# Substitutions in a minibinder against protein yippee-like

The target was protein yippee-like, from Metazoa.

Target sequence: MGRIFLEHPGGSRLFQCANCDTVLTNRGQLISTRFTGATGRAFLFNKVVNLNCSEVQDRVMLTGRHMVRDVSCKVCATKLGWIYEFATEDEQRYKEGHVILERALVSETDGIDDAHE

Starting minibinder sequence: QNKLKDLKPKDVKVERDKDGNLVLTSKLKKKYLEYIADFVLEIKKENKKEIEEFLEPGEEADGQTEKISPSGKYIEFTYPARKGNIIIRIEIIN

Predicted structure:
Amino acid sequence: MGRIFLEHPGGSRLFQCANCDTVLTNRGQLISTRFTGATGRAFLFNKVVNLNCSEVQDRVMLTGRHMVRDVSCKVCATKLGWIYEFATEDEQRYKEGHVILERALVSETDGIDDAHE
Amino acid sequence: QNKLKDLKPKDVKVERDKDGNLVLTSKLKKKYLEYIADFVLEIKKENKKEIEEFLEPGEEADGQTEKISPSGKYIEFTYPARKGNIIIRIEIIN
């Protein structure tokens, strides 16, 4: 079994893998709560740590063709969402480099949808 | 050039099912199966208004699952959204 290097994302109000409590990111990295992923509500984050990424996949999303990588928890291997590598449509390129985490698969979400904007 | 004409979705059926999902159904000849991703994109483009009306303002529905029916007669692309799923169902015909 190899050694796993974990990072601390910094900040406060942390988000963790719901399965194993590995810390992934913080509230300061949250870009949007208006996304819907495969399991329901999803969060778009600027920076997330402690993930493994799949190979690049071509994906035909409702908004157009994208290149993505699935992301999984580094510790428990649970799939958590994806990272946008490339978007074919110019209006979608703002997503590139950012990470979707499925709301159901992370914890520390009491009131994120209810958070004051 | 003629392949692009033959790939243009025709007679796309747009309906709501009993669970409130938006269902777009179209047909694709088996010989064009390798172009199914482009075909789906054309369906979305041609029905953008109906899809946008189903989504909430500012909603980004980028989740997707793909399923082939047990008979192989349908391929479904499911896009979860807040009001329900958007389902693009492609019937494969000869």

Nothing was measured in the laboratory; all structures and effects on binding were computed predictions.

## Ala81 to Gln

In the binder's fourth strand, Ala81 only grazed target Thr36. Binding was evaluated for Ala81 to Gln, which was predicted to hurt it severely. The mutant could not be placed reliably on the target, so its contacts offered no explanation, although a longer side chain may have lacked room. The starting sequence remained the working design.

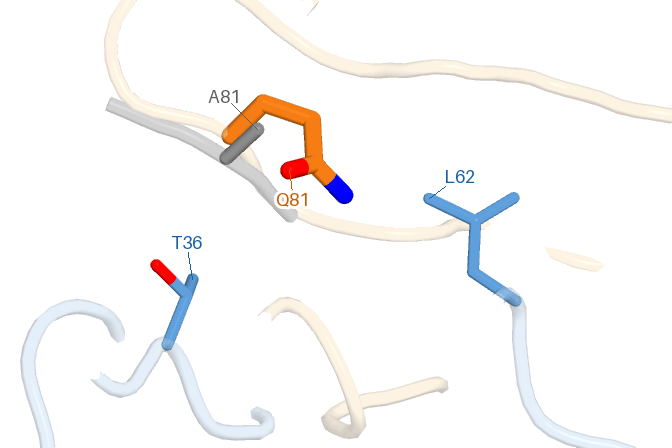
Ala81 to Gln near target Thr36 and Leu62, with the old side chain gray, the new one orange and target residues blue. Throughout, dashed lines are the polar contacts of just the one model drawn; only those that persist from model to model count as bonds in the text.

## Asp62 to Arg

The binder's loop residue Asp62 made a backbone-to-backbone hydrogen bond with target Thr36. It also rested against target Met61, hydrogen-bonded to Thr63 and Tyr84, and formed a salt bridge with Lys95. The Asp62 to Arg mutant probably bound far less strongly, according to the prediction, and was dropped. No dependable complex emerged. A long, positive side chain would plausibly repel target Lys95 and overshoot the hydroxyl groups that aspartate had reached.

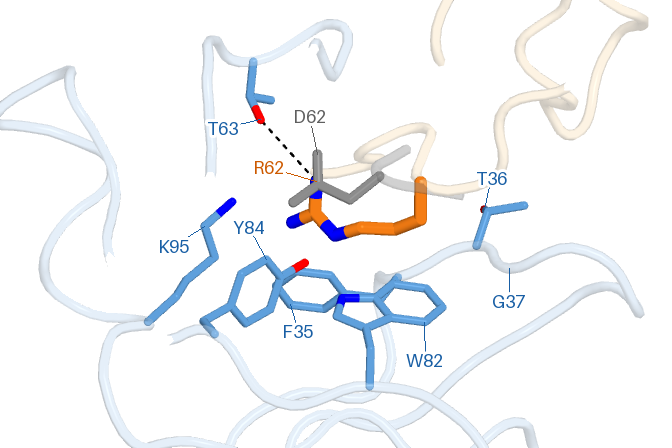
Asp62 to Arg among target Thr36, Thr63, Tyr84 and Lys95.

## Ala37 to Lys and Asp62 to His

Ala37, in the binder's first helix, lay at the edge of target Val60 and Arg65, while Asp62 held its polar network. For the mutant combining Ala37 to Lys with Asp62 to His, the modelled interface bound worse, and neither substitution was kept.

Lys37 lay against target Val60 and Arg65 and hydrogen-bonded to the Asp58 backbone. His62 preserved the bonds to target Thr36, Thr63 and Tyr84 but met Lys95 with a hydrogen bond in place of a salt bridge. Binder Glu60 also lost its links to target Tyr94 and Lys95. Weaker charge pairing was a likely cause, though the two substitutions could not be separated.

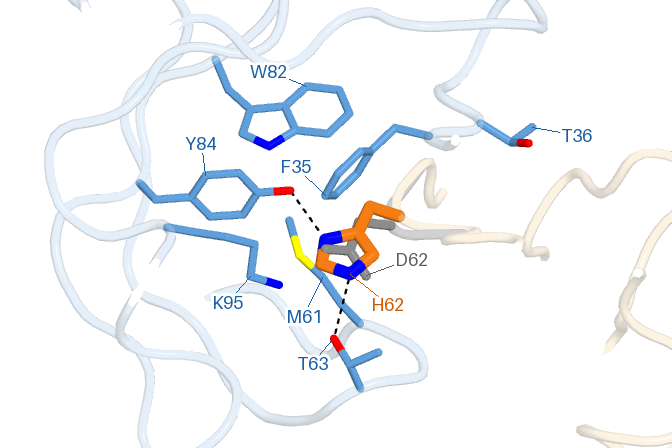
Asp62 to His with target Phe35, Met61, Thr63, Tyr84 and Lys95.

## Gly63 to Val

Binder Gly63 joined its backbone to that of target Thr36 through a hydrogen bond. With Gly63 to Val, the binder was expected to bind much less tightly, so glycine stayed. The mutant's position on the target was uncertain. Glycine permits close approaches and backbone angles that other residues resist, and the loop may have depended on that freedom.

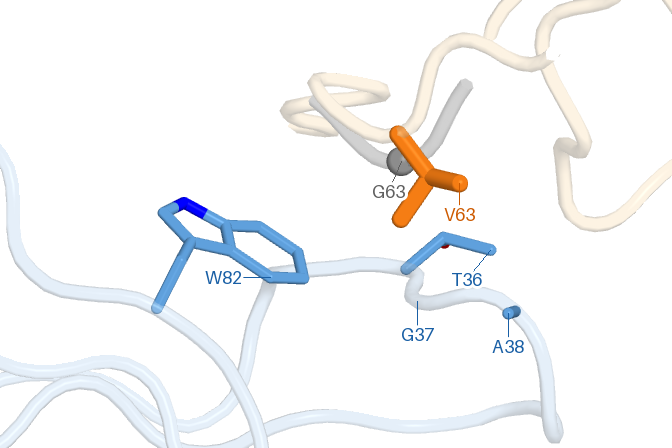
Gly63 to Val beside target Thr36, Gly37, Ala38 and Trp82.

## Asp62 to Thr

Asp62 to Thr replaced the binder carboxylate facing target Thr63, Tyr84 and Lys95 with a small, branched alcohol. The complex was predicted to be far weaker than that of the working design, and the mutant was set aside. No trustworthy arrangement was found. A neutral hydroxyl presumably could not stand in for a group that both accepted hydrogen bonds and balanced a lysine's charge.

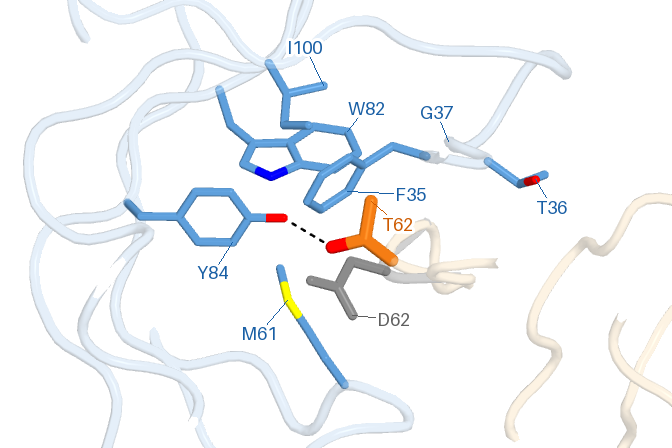
Asp62 to Thr near target Phe35, Thr36, Met61 and Tyr84.

## Gln64 to Ser and Tyr79 to Phe

Gln64, in the binder's loop, brushed target Arg59, Val60 and Met61. Binder Tyr79, in the fourth strand, hydrogen-bonded to the backbone of target Val60 and leaned on Met61 and Leu62. Binding was evaluated for Gln64 to Ser with Tyr79 to Phe, which together were predicted to help it greatly. This mutant became the working design.

Ser64 now supplied the bond to the target Val60 backbone, and Phe79 covered target Val60, Met61 and Leu62. Binder Phe77 reached target Val60, and binder Leu41 reached target Arg65. Binder Lys44 moved its hydrogen bond from the backbone of target Met61 to that of Leu62, while binder Ile51 and Glu60 lost touch with target Leu62 and Lys95, respectively. The pair seemed to divide tyrosine's work, with serine satisfying the backbone and the ring settling on nonpolar side chains, but neither could be credited alone.

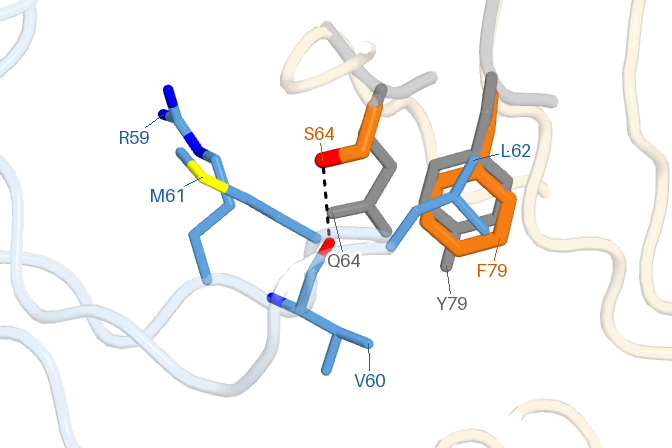
Gln64 to Ser and Tyr79 to Phe along target Arg59, Val60, Met61 and Leu62.

## Glu59 to Gln and Ala81 to Tyr

Binder Glu59 hydrogen-bonded to target Thr36, which binder Ala81 touched lightly. The mutant carrying Glu59 to Gln and Ala81 to Tyr was computed to bind far less strongly and was not retained. It yielded no reliable bound structure. Crowding at position 81 would agree with the earlier glutamine result, but removing the charge at position 59 may also have mattered.

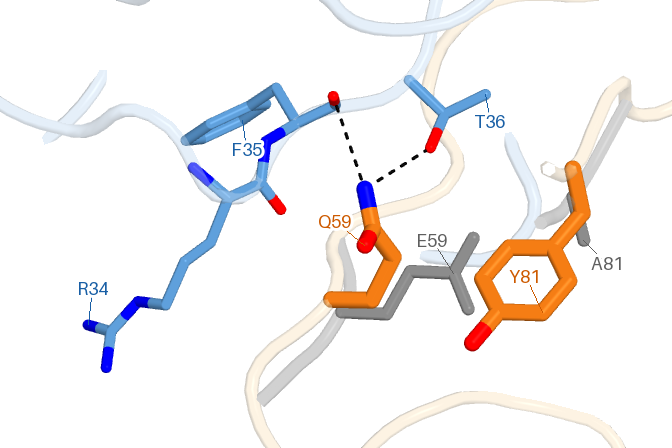
Glu59 to Gln and Ala81 to Tyr around target Arg34, Phe35 and Thr36.

## Ala37 to Leu and Gly63 to Ser

Ala37 to Leu enlarged the binder residue bordering target Val60 and Arg65, and Gly63 to Ser added a side chain where the loop bonded to target Thr36. For this mutant, the predicted interface bound much worse, and the working design stood.

Leu37 made fuller contact with target Val60 and Arg65, and binder Glu60 regained its salt bridge to target Lys95. Ser63 pressed against target Gly37 and Ala38 and hydrogen-bonded to the Ala38 backbone, but its backbone bond to Thr36 was gone. That loss may have outweighed the added contacts, although a cost from leucine could not be excluded.

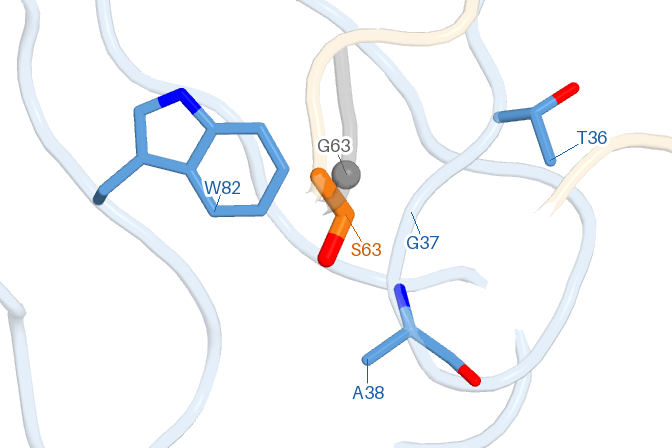
Gly63 to Ser with target Thr36, Gly37, Ala38 and Trp82.

## Arg82 to Asp

The binder's loop residue Arg82 hydrogen-bonded to the backbone of target Thr33 and lay against target Arg41, despite their like charges. With Arg82 to Asp, the binder was expected to bind less tightly, and arginine was kept. Asp82 formed a salt bridge with Arg41 but gave up the close packing and the Thr33 bond. Arginines can stack on one another, and those contacts were apparently worth more than the new charge pair.

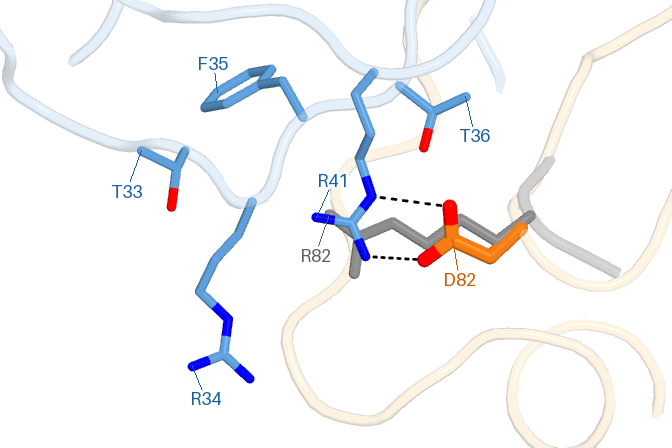
Arg82 to Asp near target Thr33, Arg34 and Arg41.

## Gly58 to Gln

Gly58 to Gln altered a binder loop position that skimmed target Arg34. The modelled complex bound less tightly than that of the working design, which was left unchanged. Gln58 made the same marginal contact, so the interface did not explain the decline; a preference of the loop for glycine was one possibility.

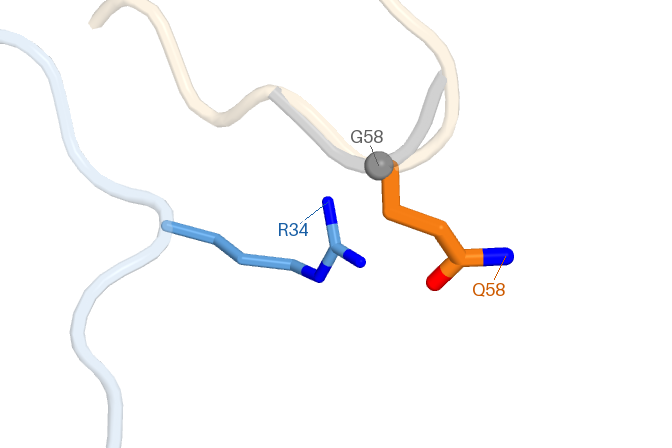
Gly58 to Gln beside target Arg34.

## Glu59 to Leu and Ala81 to Arg

Binder Glu59 and Ala81 both met target Thr36, the former through a hydrogen bond and the latter only faintly. Binding was evaluated for Glu59 to Leu with Ala81 to Arg, which were predicted to hurt it badly and were discarded. The binding arrangement was unresolved. Leucine has no side-chain group for hydrogen bonding, and arginine again put bulk at position 81, so either could have been responsible.

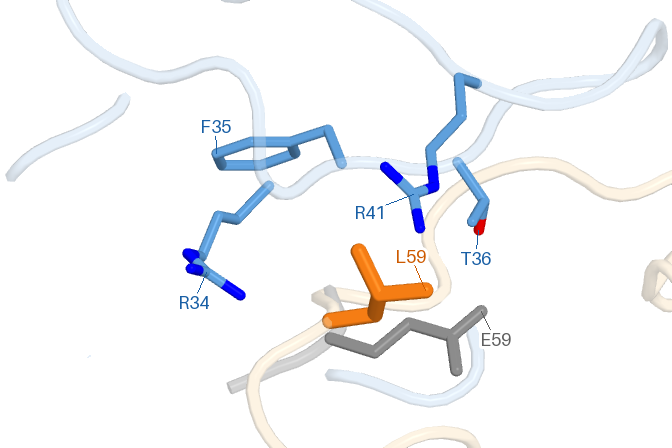
Glu59 to Leu with target Arg34, Phe35, Thr36 and Arg41.

## Asp62 to Asn

In the working design, Asp62 nestled against target Phe35 and Met61 and still bonded to Thr36, Thr63, Tyr84 and Lys95. The Asp62 to Asn mutant was predicted to bind far less strongly and went no further. It could not be positioned with confidence. Because asparagine nearly matches aspartate in shape, the result pointed to the carboxylate itself. Every replacement tried here removed the negative charge and fared worse, histidine perhaps least so because it preserved the hydrogen bonds.

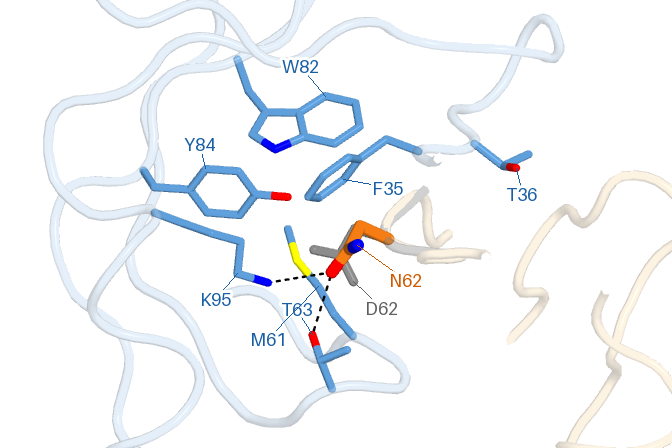
Asp62 to Asn among target Phe35, Met61, Thr63, Tyr84 and Lys95.

## Phe79 to Tyr and Arg82 to Ser

Phe79 to Tyr restored the hydroxyl on the binder ring covering target Val60, Met61 and Leu62, while Arg82 to Ser shortened the residue touching target Thr33 and Arg41. For this mutant, the computed interface bound far worse, and both substitutions were rejected.

Tyr79 reclaimed the hydrogen bond to the Val60 backbone but no longer packed against that residue, and binder Ser64 lost its own bond there. Ser82 merely grazed target Thr36. Tyr79 and Ser64 appeared to compete for the same backbone partner, though losing the Arg82 contacts may have contributed too.

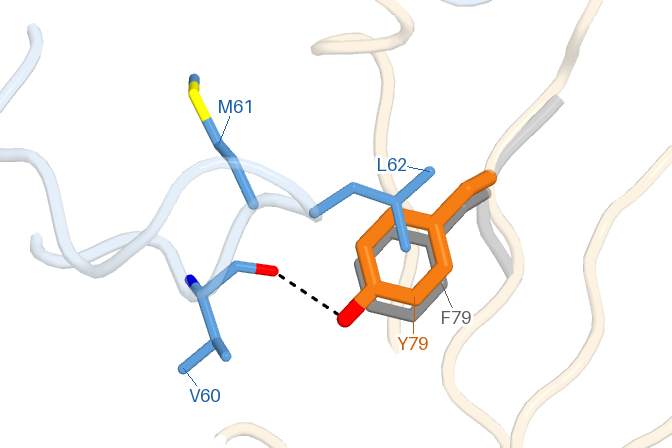
Phe79 to Tyr over target Val60, Met61 and Leu62.

## Asp38 to Glu and Gly63 to His

Asp38, in the binder's first helix, formed a salt bridge with target Arg65, and binder Gly63 paired with the target Thr36 backbone. With Asp38 to Glu and Gly63 to His, the binder was expected to bind less tightly, and the pair was not adopted.

Glu38 kept the salt bridge. His63 lay against target Gly37, Ala38 and Trp82 but lacked the Thr36 bond, and binder Phe79 slipped off target Val60. Disturbance of the loop was the likelier cause. The penalty was milder than in the mutants with valine or serine here, so size alone did not account for it.

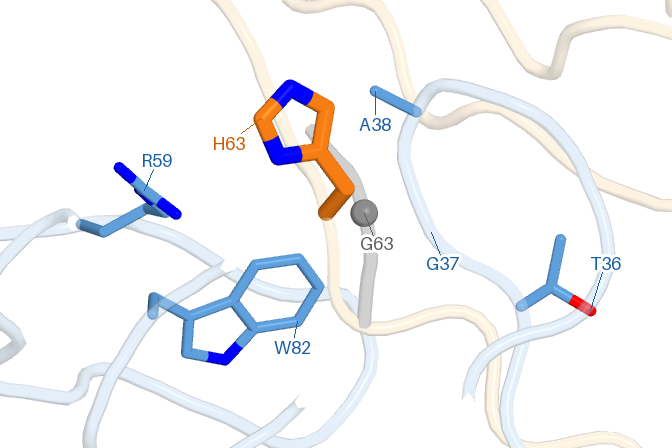
Gly63 to His near target Thr36, Gly37, Ala38 and Trp82.

## Phe79 to Gln

Phe79 to Gln put a flexible amide in place of the binder ring spanning target Val60, Met61 and Leu62. The complex was predicted to hold far less tightly than that of the working design, so phenylalanine remained. Gln79 touched only Leu62 and hydrogen-bonded to its backbone, while binder Lys44 lost its bond there. Binder Ile51 regained target Leu62, but binder Leu41 left target Arg65. This single substitution suggested that broad nonpolar coverage mattered more at position 79 than a hydrogen bond.

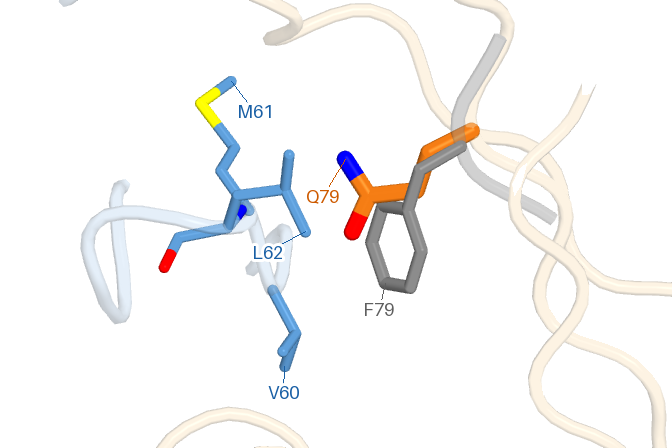
Phe79 to Gln beside target Val60, Met61 and Leu62.

## Ala61 to Leu

Binder Ala61 sat between Glu60 and Asp62, in slight contact with target Thr36 and Leu62. Binding was evaluated for Ala61 to Leu, which was computed to weaken it sharply and was not carried forward. No credible complex was obtained. With both neighbours bonded to the target backbone, the loop probably had little freedom to make room for leucine.

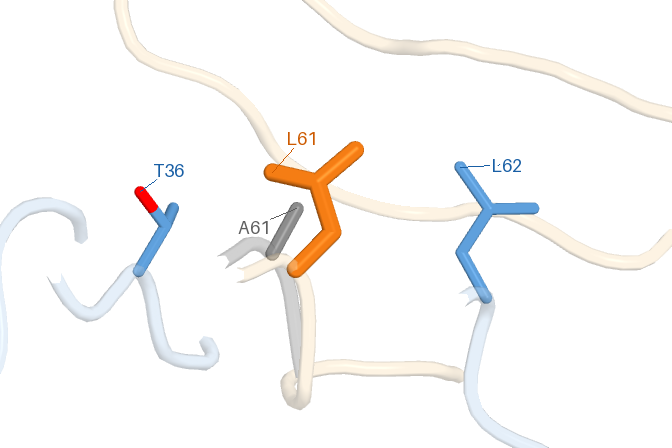
Ala61 to Leu with target Thr36 and Leu62.

## Lys44 to Ile

Lys44, in the binder's first helix, rested on target Leu62 and hydrogen-bonded to its backbone. The Lys44 to Ile mutant probably bound more strongly, according to the prediction, and became the working design. Ile44 gave up the hydrogen bond but stayed against Leu62, and binder Ile51 returned to that residue. A more hydrophobic surround for the leucine, without the cost of partly burying a charge, was a reasonable explanation.

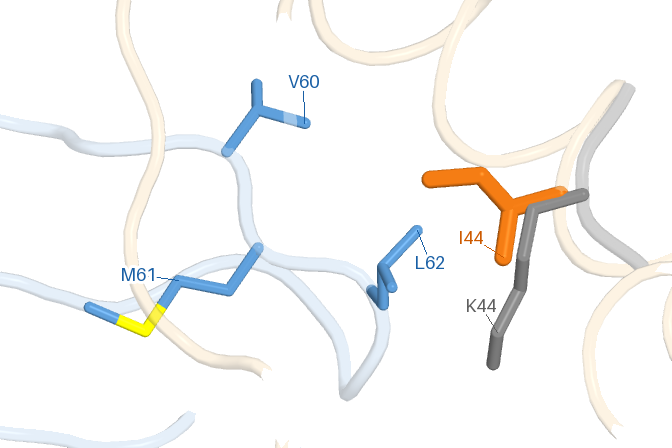
Lys44 to Ile near target Val60, Met61 and Leu62.

## The final design

The best design overall carried Lys44 to Ile, Gln64 to Ser and Tyr79 to Phe. It was predicted to bind far better than the starting design, and its interface was modelled with confidence.

Final sequence: QNKLKDLKPKDVKVERDKDGNLVLTSKLKKKYLEYIADFVLEIIKENKKEIEEFLEPGEEADGSTEKISPSGKYIEFTFPARKGNIIIRIEIIN

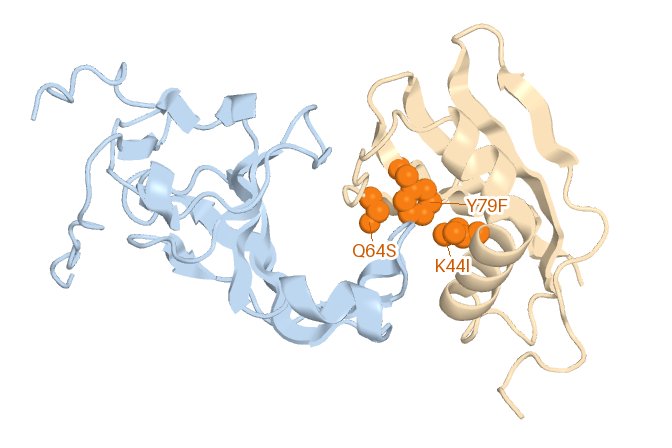
The final complex, with the target pale blue, the binder pale orange and the substituted Ile44, Ser64 and Phe79 side chains as orange spheres.

## What the target wanted from a binder

The predictions favored a nonpolar cover for the target stretch from Val60 to Leu62. Binder Phe79 spanned it, Leu41 and Phe77 met target Val60, and Ile44, Ile51 and Ile86 gathered around target Leu62. The preferred arrangement left the hydrogen bond with the target Val60 backbone to a small polar residue, binder Ser64.

They also favored a loop lying close along target Arg34 to Thr36, held by the backbones of binder Glu60, Asp62 and Gly63 and a hydrogen bond from Glu59. Position 62 did best as aspartate, facing target Thr63, Tyr84 and Lys95, and position 63 as glycine. On the flanks, binder Asp38 paired with target Arg65, Pro80 rested on target Ala38, and Arg82 lay along target Arg41.

The changes to avoid, on these predictions, were removing the charge at binder position 62, making position 79 polar, shortening Arg82, and enlarging Gly58, Ala61, Gly63 or Ala81. Light contact did not imply spare room, and new side-chain contacts never made up for the losses in mutants that disturbed the loop's backbone pairing.